Researcher: The target is translation initiation factor 1A: MQKKPMAPQQPTRVRTPREENNEILGIIEQMLGASRVRVRCMDGHTRMGRIPGKLKRKIWVREGDIVIVVPWEVQSDQKCDIIWRYTKGQVSWLSKKGYLKQAYD
The starting binder is a nanobody: QVQLQESGGGLVQPGGSLRLSCAASGFGYDDLMSSWVRQAPGEGREWVSAINDDGDETYYADSVKGRFTIARDNVKNTLYLLMDSLKSDDTAVYYCARRYISLVTGITTLIWGQGTQVTVSS

In silico complex, binder last:
């Protein structure tokens, strides 16, 4: 009988954008004040993004951060909500898997 | 899961007014952008109005500006569309569309109501 089980290795599961929910990767280009940021999105649009009020305690962004956004149903090419921010390790994973090829033209 | 219930449609004369309601039920979700969309018979969907989660930004299609007002009551979890000065061109089924984010999974979902008929005729 095994007396000393190995500690489980927990690979970090990196959240990926879900296309069926219109989730898009983006890069924070500029902080604009008043909880607004400019986001360069992987679909080719640059949008004004905001963090929804209930997520402001969970998500803090800086220029250069990689995020998930959801375009608004109105002005969808110009406006989005930021719903996720990646850590540096998660960004490395995204880059390795090819998610970020268009982000770093 | 969030469920939406629309109400307030009906038959009204030109120049009349209606208030549409869209009540949401369910736990474990936060509101994001919400909107009203309409569809006349044989036509595609037409975006009408939108409001953000805090209620401090509102948007209107040009065809309804000055006549319609979107509002939300976050205590009752209800979205409203106040329609004044109604015209025959406003005849359509009106849908609420509300985007939510799961507090458990972080997944966003756009949820649609079943629609409420507005008919403007003399």
């Amino acid at each position: 009988m095994q007396k000393k089980p190995m500690a489980p290795q927990q690979p970090t599961r990196v959240r990926t954008p879900r296309e069926e929910n219109n989730e898009i990767l983006g890069i924070i280009e500029q902080m604009l004040g008043a909880s607004r940021v400019r986001v360069r999105c992987m679909d080719g649009h640059t949008r004004m993004g905001r963090i929804p009020g209930k997520l402001k305690r969970k998500i803090w962004v800086r220029e250069g951060d990689i995020v998930i956004v959801v375009p608004w149903e109105v002005q969808s090419d110009q406006k989005c909500d930021i719903i996720w921010r990646y850590t540096k390790g998660q960004v490395s994973w995204l880059s390795k898997k090819g998610y970020l090829k268009q982000a770093y033209d | 899961q969030v469920q939406l219930q629309e109400s307030g449609g009906g038959l009204v004369q030109p120049g009349g007014s209606l208030r549409l309601s869209c009540a949401a039920s369910g736990f474990g979700y936060d509101d994001l952008m919400s909107s009203w969309v309409r569809q006349a018979p044989g036509e595609g969907r037409e975006w009408v109005s939108a409001i953000n989660d805090d209620g401090d930004e509102t948007y209107y299609a040009d065809s309804v500006k000055g006549r319609f007002t979107i509002a939300r009551d976050n205590v009752k979890n209800t979205l409203y569309l106040l329609m004044d000065s109604l015209k025959s061109d406003d005849t359509a089924v009106y849908y609420c569309a509300r985007r939510y984010i799961s507090l458990v999974t972080g997944i966003t979902t756009l949820i649609w109501g079943q629609g409420t008929q507005v008919t403007v005729s003399s």
Where do they meet?

Modeller: The nanobody's binding loops, CDR1 to CDR3, cover a target surface that combines hydrophobic residues, including Val70, Trp72, Val74 and Ile83, with basic ones such as Arg50, Lys54 and Lys79. The structures and the changes in binding are all computed predictions, with no laboratory measurement behind them. Numbering runs sequentially along each chain and follows no antibody scheme. Each round mutates the best design so far.

Researcher: Does changing the binder's glutamate 57 to aspartate favour or disfavour binding?

Modeller: It strongly favours predicted binding and is kept. In CDR2, Glu57 forms a salt bridge with the target's Arg36. Asp57 instead pairs with the target's Lys79 and rests against Trp72, while the binder's Tyr59 gives up those partners. The shorter side chain probably puts the same charge in a more suitable place.

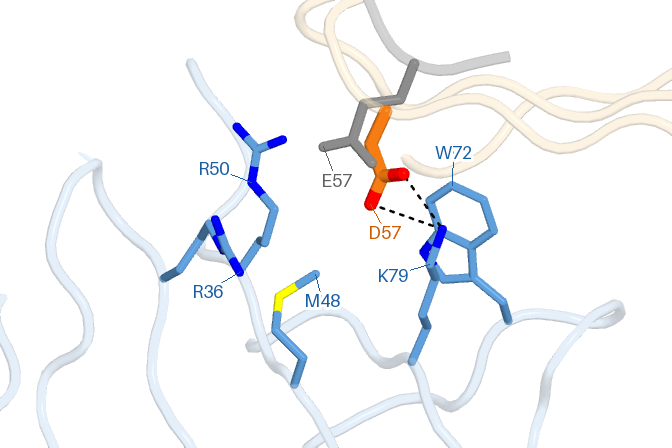
Glutamate 57 to aspartate, with the old side chain gray, the new one orange, and target residues including Arg36, Trp72 and Lys79 blue. Dashes in these pictures mark polar contacts in a single prediction; the text goes by what most predictions agree on, which may be fewer bonds.

Researcher: Is there an affinity gain from aspartate 56 to tryptophan, tyrosine 59 to phenylalanine, isoleucine 101 to tryptophan and isoleucine 107 to leucine together?

Modeller: No, predicted affinity falls sharply, and the variant cannot be placed reliably on the target. Beforehand, the binder's Asp56 pairs with the target's Arg50, and Ile101 lies against the target's Ile83. Bulky tryptophans could spoil either arrangement, but no single mutation can be blamed.

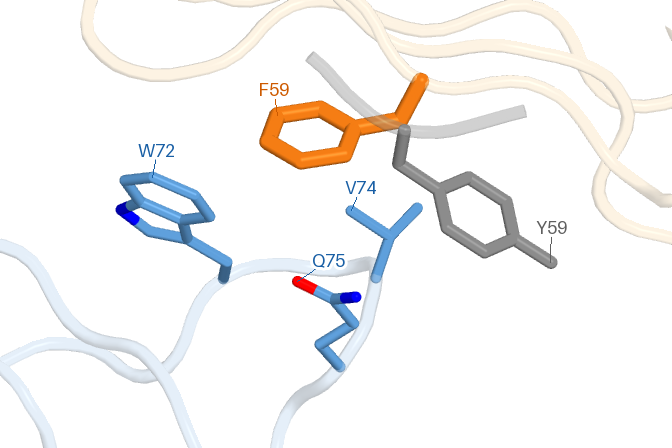
Tyrosine 59 to phenylalanine, with the target's Trp72, Val74 and Gln75.

Researcher: Will the target be bound less tightly after aspartate 54 to glutamate and glycine 106 to methionine?

Modeller: No, more tightly in the prediction, and both carry forward. In CDR3, Met106 retains glycine's backbone hydrogen bond to the target's Arg15 and adds packing against Leu55 and Trp84. In CDR2, Glu54 keeps the salt bridge to the target's Lys56 but lets go of Arg50. Covering more hydrophobic surface is a plausible benefit, though the mutations are not tested separately.

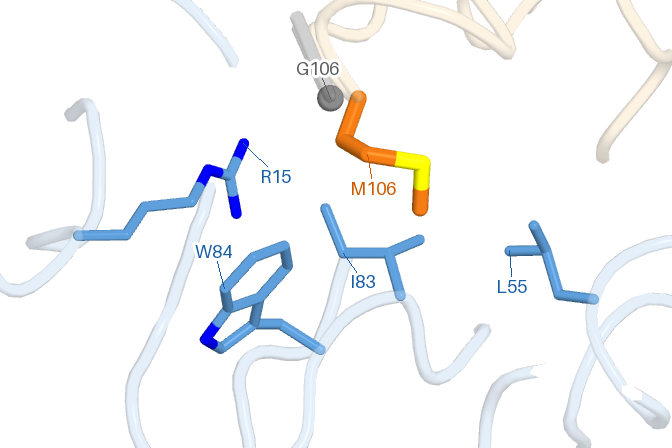
Glycine 106 to methionine, with the target's Arg15, Leu55, Ile83 and Trp84.

Researcher: Does isoleucine 101 to valine favour or disfavour binding?

Modeller: It strongly disfavours predicted binding, so isoleucine stays. Ile101 in CDR3 sits against the target's Ile83, whereas valine loses that contact and only grazes Leu55. The salt bridge from the binder's Asp57 to the target's Lys79 also goes. Valine is just a carbon smaller, which suggests that reach matters here as well as hydrophobicity.

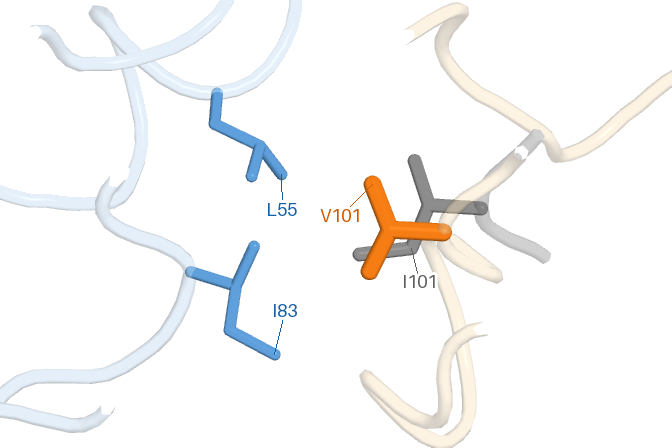
Isoleucine 101 to valine, with the target's Leu55 and Ile83.

Researcher: Do tyrosine 29 to phenylalanine and arginine 99 to serine raise affinity?

Modeller: No, they greatly reduce predicted affinity, leaving no dependable model of the complex. The binder's Tyr29 only brushes the target's Lys54, but Arg99 in CDR3 lies on the target's Val70 and pairs with Glu73. Serine has neither the length nor the charge for that, making it the likelier cause.

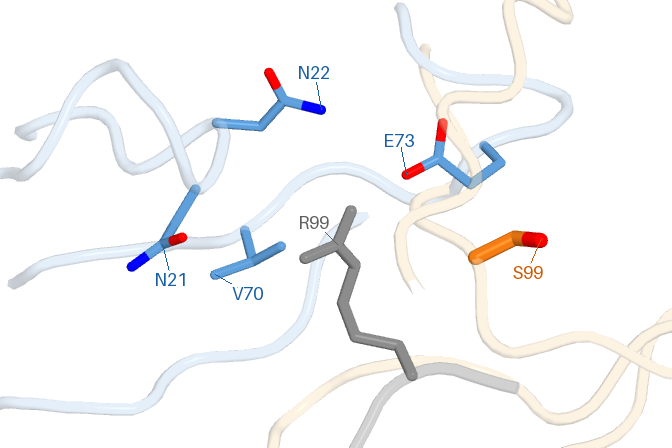
Arginine 99 to serine, with the variant laid onto the earlier design's pose beside the target's Val70 and Glu73.

Researcher: Is the target held less tightly after asparagine 52 to serine and arginine 99 to histidine?

Modeller: Yes, far less tightly in the model, and the nanobody sits differently. Its position 52 loses contact with the target's Trp72, while position 99 leaves the target's Val70 and Glu73 for Ser92 and Lys96. Histidine, shorter and mostly uncharged, seems a poor substitute for arginine, although Ser52 may contribute.

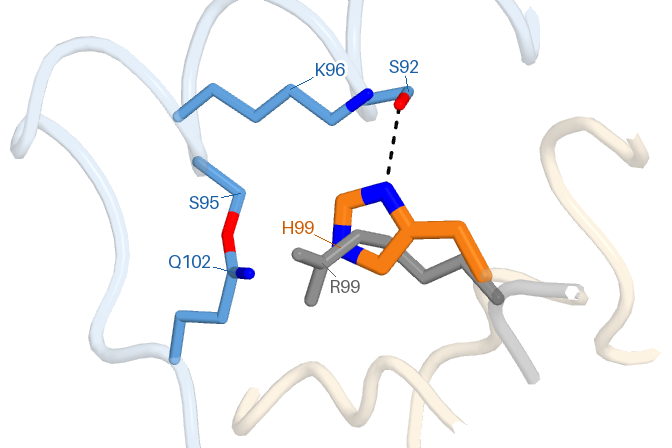
Arginine 99 to histidine, with the old binder laid onto the variant's pose beside the target's Ser92 and Lys96.

Researcher: Does methionine 33 to alanine favour or disfavour binding?

Modeller: It is predicted to do neither, so the best design so far stands. Met33 in CDR1 touches the target's Trp72 and Glu73. Alanine keeps Trp72 and makes a backbone hydrogen bond to the target's Asp81, while the binder's Leu32 gains packing on the target's Ile83. These may offset the lost bulk.

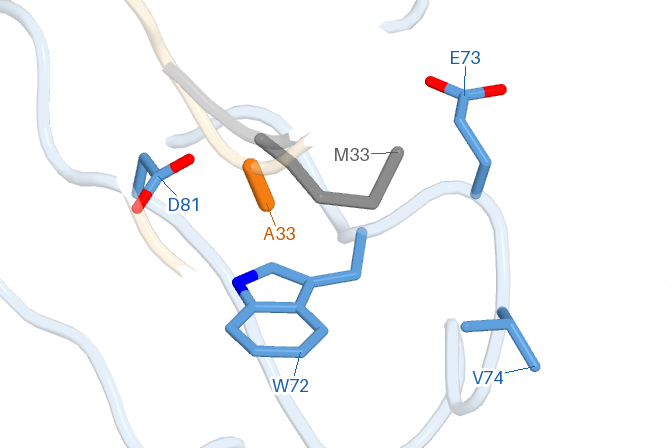
Methionine 33 to alanine, with the target's Trp72, Glu73 and Asp81.

Researcher: Is aspartate 30 to glycine a gain-of-affinity mutation?

Modeller: Yes, predicted affinity improves, and glycine is kept. Asp30 in CDR1 leans on the target's Lys54, which glycine hardly reaches, so the local contacts don't explain the gain. Elsewhere, the binder's Asp57 picks up a salt bridge to the target's Arg50, perhaps through a small shift in fit.

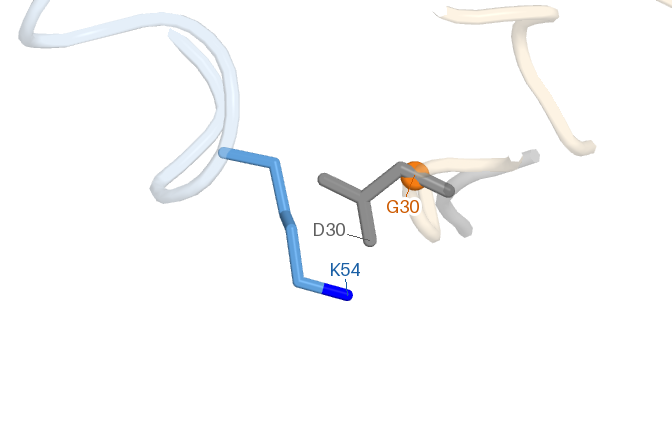
Aspartate 30 to glycine, with the target's Lys54.

Researcher: Will binding be looser after glycine 28 to asparagine?

Modeller: No, it is expected to be about equally tight, and glycine stays. Neither residue makes lasting contact from this CDR1 position. The binder's Asp57 parts from the target's Arg50, and Leu103 from the target's Lys54, at no evident cost.

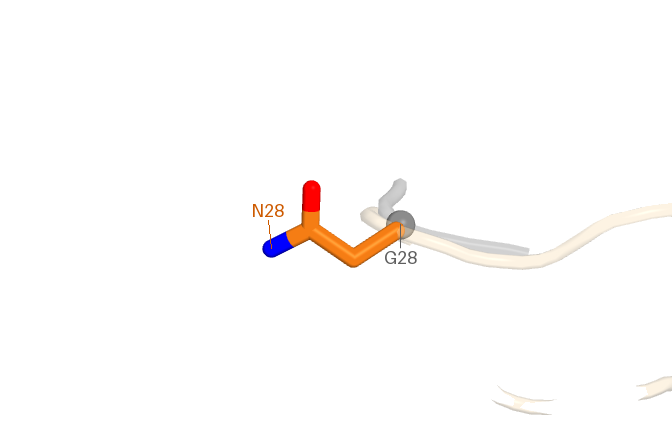
Glycine 28 to asparagine, with no target residue close enough to be drawn.

Researcher: Do glycine 30, methionine 33 and aspartate 53, each to tyrosine, plus threonine 108 to aspartate, favour or disfavour binding?

Modeller: They strongly disfavour predicted binding. Tyr30 gains contacts around the target's Gly53 and Tyr33 keeps methionine's partners, but Tyr53 loses aspartate's hold on the target's Pro52 and Gly53. In CDR3, Asp108 trades packing on the target's Ile83 for contact with Asn21 and a salt bridge to Arg15. It also sits near the target's Glu23, where like charges may repel.

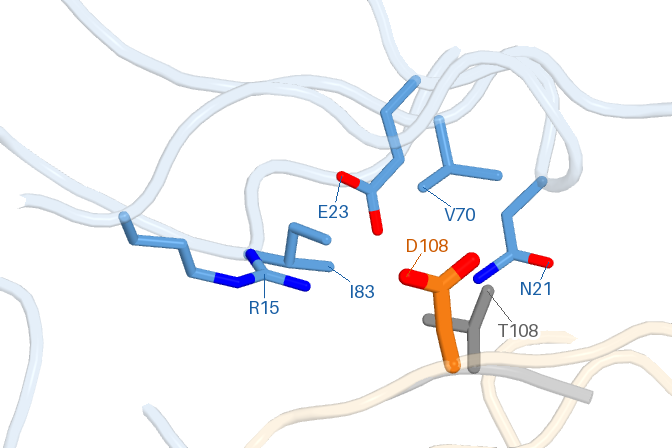
Threonine 108 to aspartate, with the target's Arg15, Asn21, Glu23 and Ile83.

Researcher: Does affinity rise with glycine 30 to tryptophan, methionine 33 to tryptophan, isoleucine 51 to leucine and aspartate 57 to glutamine?

Modeller: No, computed affinity drops steeply. The tryptophans find partners, including the target's Lys58 and Asp81, but neutral Gln57 loses the target's Arg50, Lys79 and Trp72. The binder's Ala50 and Asn52 also come away from Trp72. New CDR1 contacts apparently cannot make up for loosening this part of CDR2.

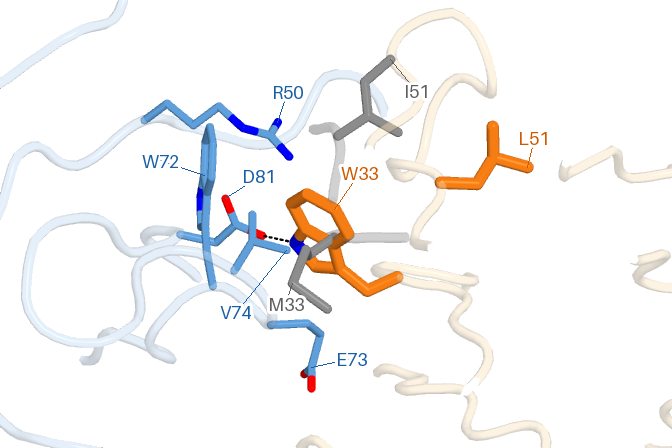
Methionine 33 to tryptophan and isoleucine 51 to leucine, with the target's Arg50, Trp72, Glu73 and Asp81.

Researcher: Will the target be bound less tightly after aspartate 57 to serine, threonine 58 to aspartate, arginine 99 to phenylalanine and isoleucine 107 to leucine?

Modeller: Yes, predicted binding is far weaker, and the nanobody's placement is uncertain. The set removes Asp57, which pairs with the target's Arg50 and Lys79, and Arg99, which pairs with its Glu73. Losing those complementary charges is a likely explanation.

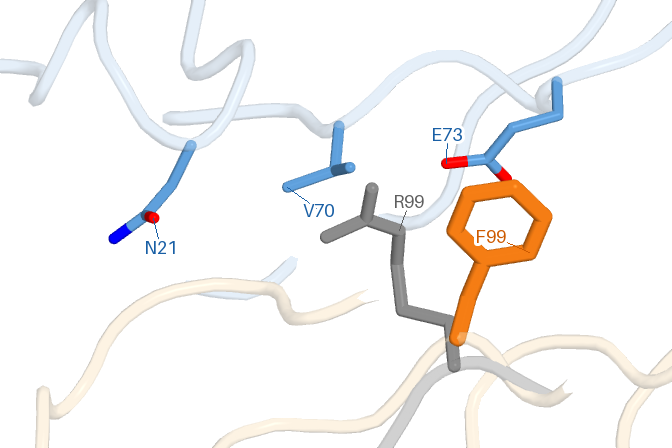
Arginine 99 to phenylalanine, with the variant laid onto the earlier design's pose beside the target's Asn21, Val70 and Glu73.

Researcher: Does asparagine 52 to aspartate favour or disfavour binding?

Modeller: It does neither in the prediction, so asparagine stays. Asp52 keeps contact with the target's Trp72 and pairs with Arg50, as the binder's Asp53 and Glu54 now do. Meanwhile, Asp57 loses the target's Arg50, Trp72 and Lys79. Another acid in CDR2 seems merely to redistribute the interactions.

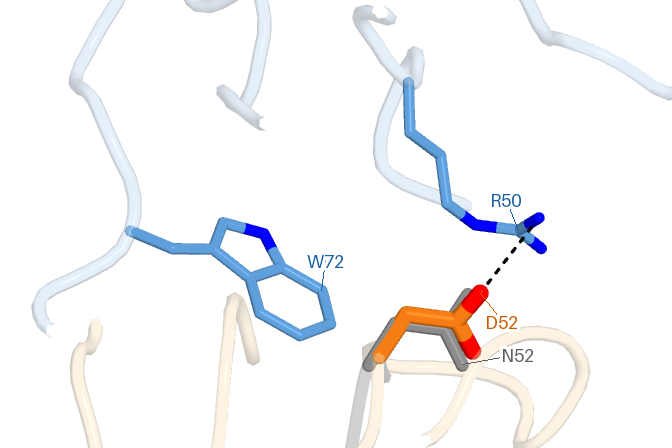
Asparagine 52 to aspartate, with the target's Arg50 and Trp72.

Researcher: Is affinity gained with isoleucine 51 to valine, aspartate 53 to valine, glutamate 54 to glutamine and isoleucine 107 to tyrosine?

Modeller: No, modelled affinity is much lower. Val53 still touches the target's Pro52 but loses the hydrogen bond to Gly53. Gln54 swaps the salt bridge with the target's Lys56 for a hydrogen bond to the target's backbone. Removing these acids probably outweighs Tyr107's new hydrogen bond to the target's Arg18.

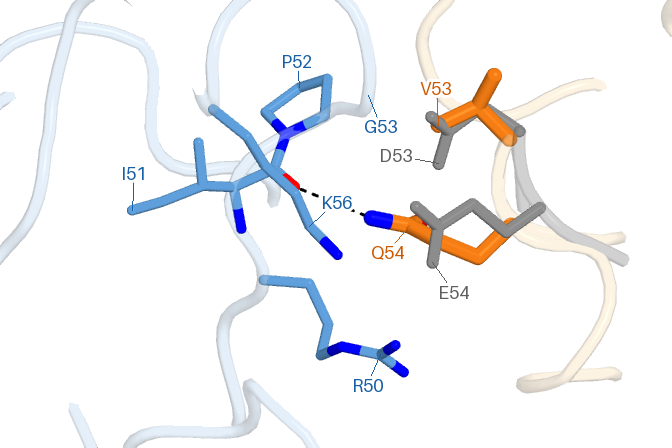
Glutamate 54 to glutamine and aspartate 53 to valine, with the target's Ile51, Pro52, Gly53 and Lys56.

Researcher: Is the target held less tightly after glutamate 54 to glycine?

Modeller: Yes, less tightly in the prediction, so glutamate stays. Glycine has no side chain to pair with the target's Lys56, and the binder's Leu103 also slips off the target's Lys54. This single mutation supports the idea that the acid is useful here.

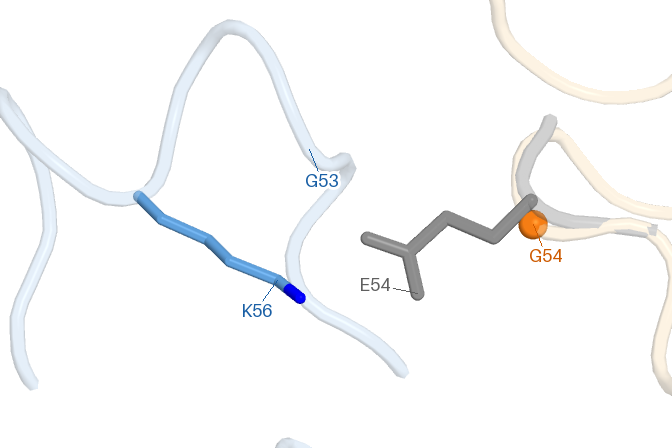
Glutamate 54 to glycine, with the target's Gly53 and Lys56.

Researcher: Do methionine 33 to alanine, tyrosine 100 to leucine, serine 102 to asparagine and threonine 108 to serine favour or disfavour binding?

Modeller: They favour predicted binding, and all are kept. Ala33 again bonds through its backbone to the target's Asp81. Ser108 gives up threonine's packing on the target's Ile83, while the binder's Leu32 settles against the target's Val70 and Ile83. Positions 100 and 102 in CDR3 have no consistent contact before or after. Smaller residues may let Leu32 sit closer, but alanine alone was neutral earlier, so the credit stays with the combination.

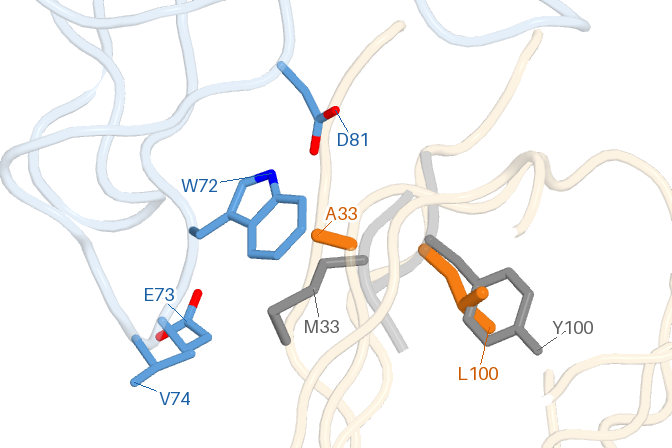
Methionine 33 to alanine and tyrosine 100 to leucine, with the target's Trp72, Glu73, Val74 and Asp81.

Researcher: Which design ranks best overall?

Modeller: That last variant, which has a confidently modelled interface and far better predicted binding than the start: QVQLQESGGGLVQPGGSLRLSCAASGFGYGDLASSWVRQAPGEGREWVSAINDEGDDTYYADSVKGRFTIARDNVKNTLYLLMDSLKSDDTAVYYCARRLINLVTMISTLIWGQGTQVTVSS
It differs from the starting nanobody by Gly30, Ala33, Glu54, Asp57, Leu100, Asn102, Met106 and Ser108.

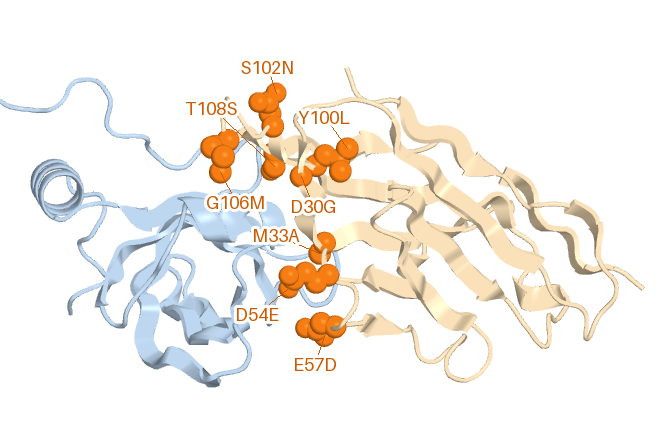
The whole final complex, with the target pale blue, the binder pale orange and the side chains that differ from the start as orange spheres.

Researcher: What does this target want from a binder?

Modeller: The predictions favour an acidic CDR2 facing the target's basic residues: Glu54 for Lys56, Asp56 for Arg50 and the short Asp57 for Lys79. In CDR3, they favour isoleucine at 101 to reach the target's Ile83. On the weaker evidence of combined mutations, they also favour a long, positive arginine at 99 for the target's Val70 and Glu73, a hydrophobic methionine at 106 for its Leu55 and Trp84, and a hydrogen-bonding aspartate at 53 for its Gly53. In CDR1, small residues at 30 and 33 fit well around the hydrophobic Leu32.

They argue against shortening Ile101, replacing Arg99 or stripping acids from CDR2. Aromatics at 30 and 33 and an acid at 108 deserve caution too, though they appear only in combinations, where their own effects are unresolved.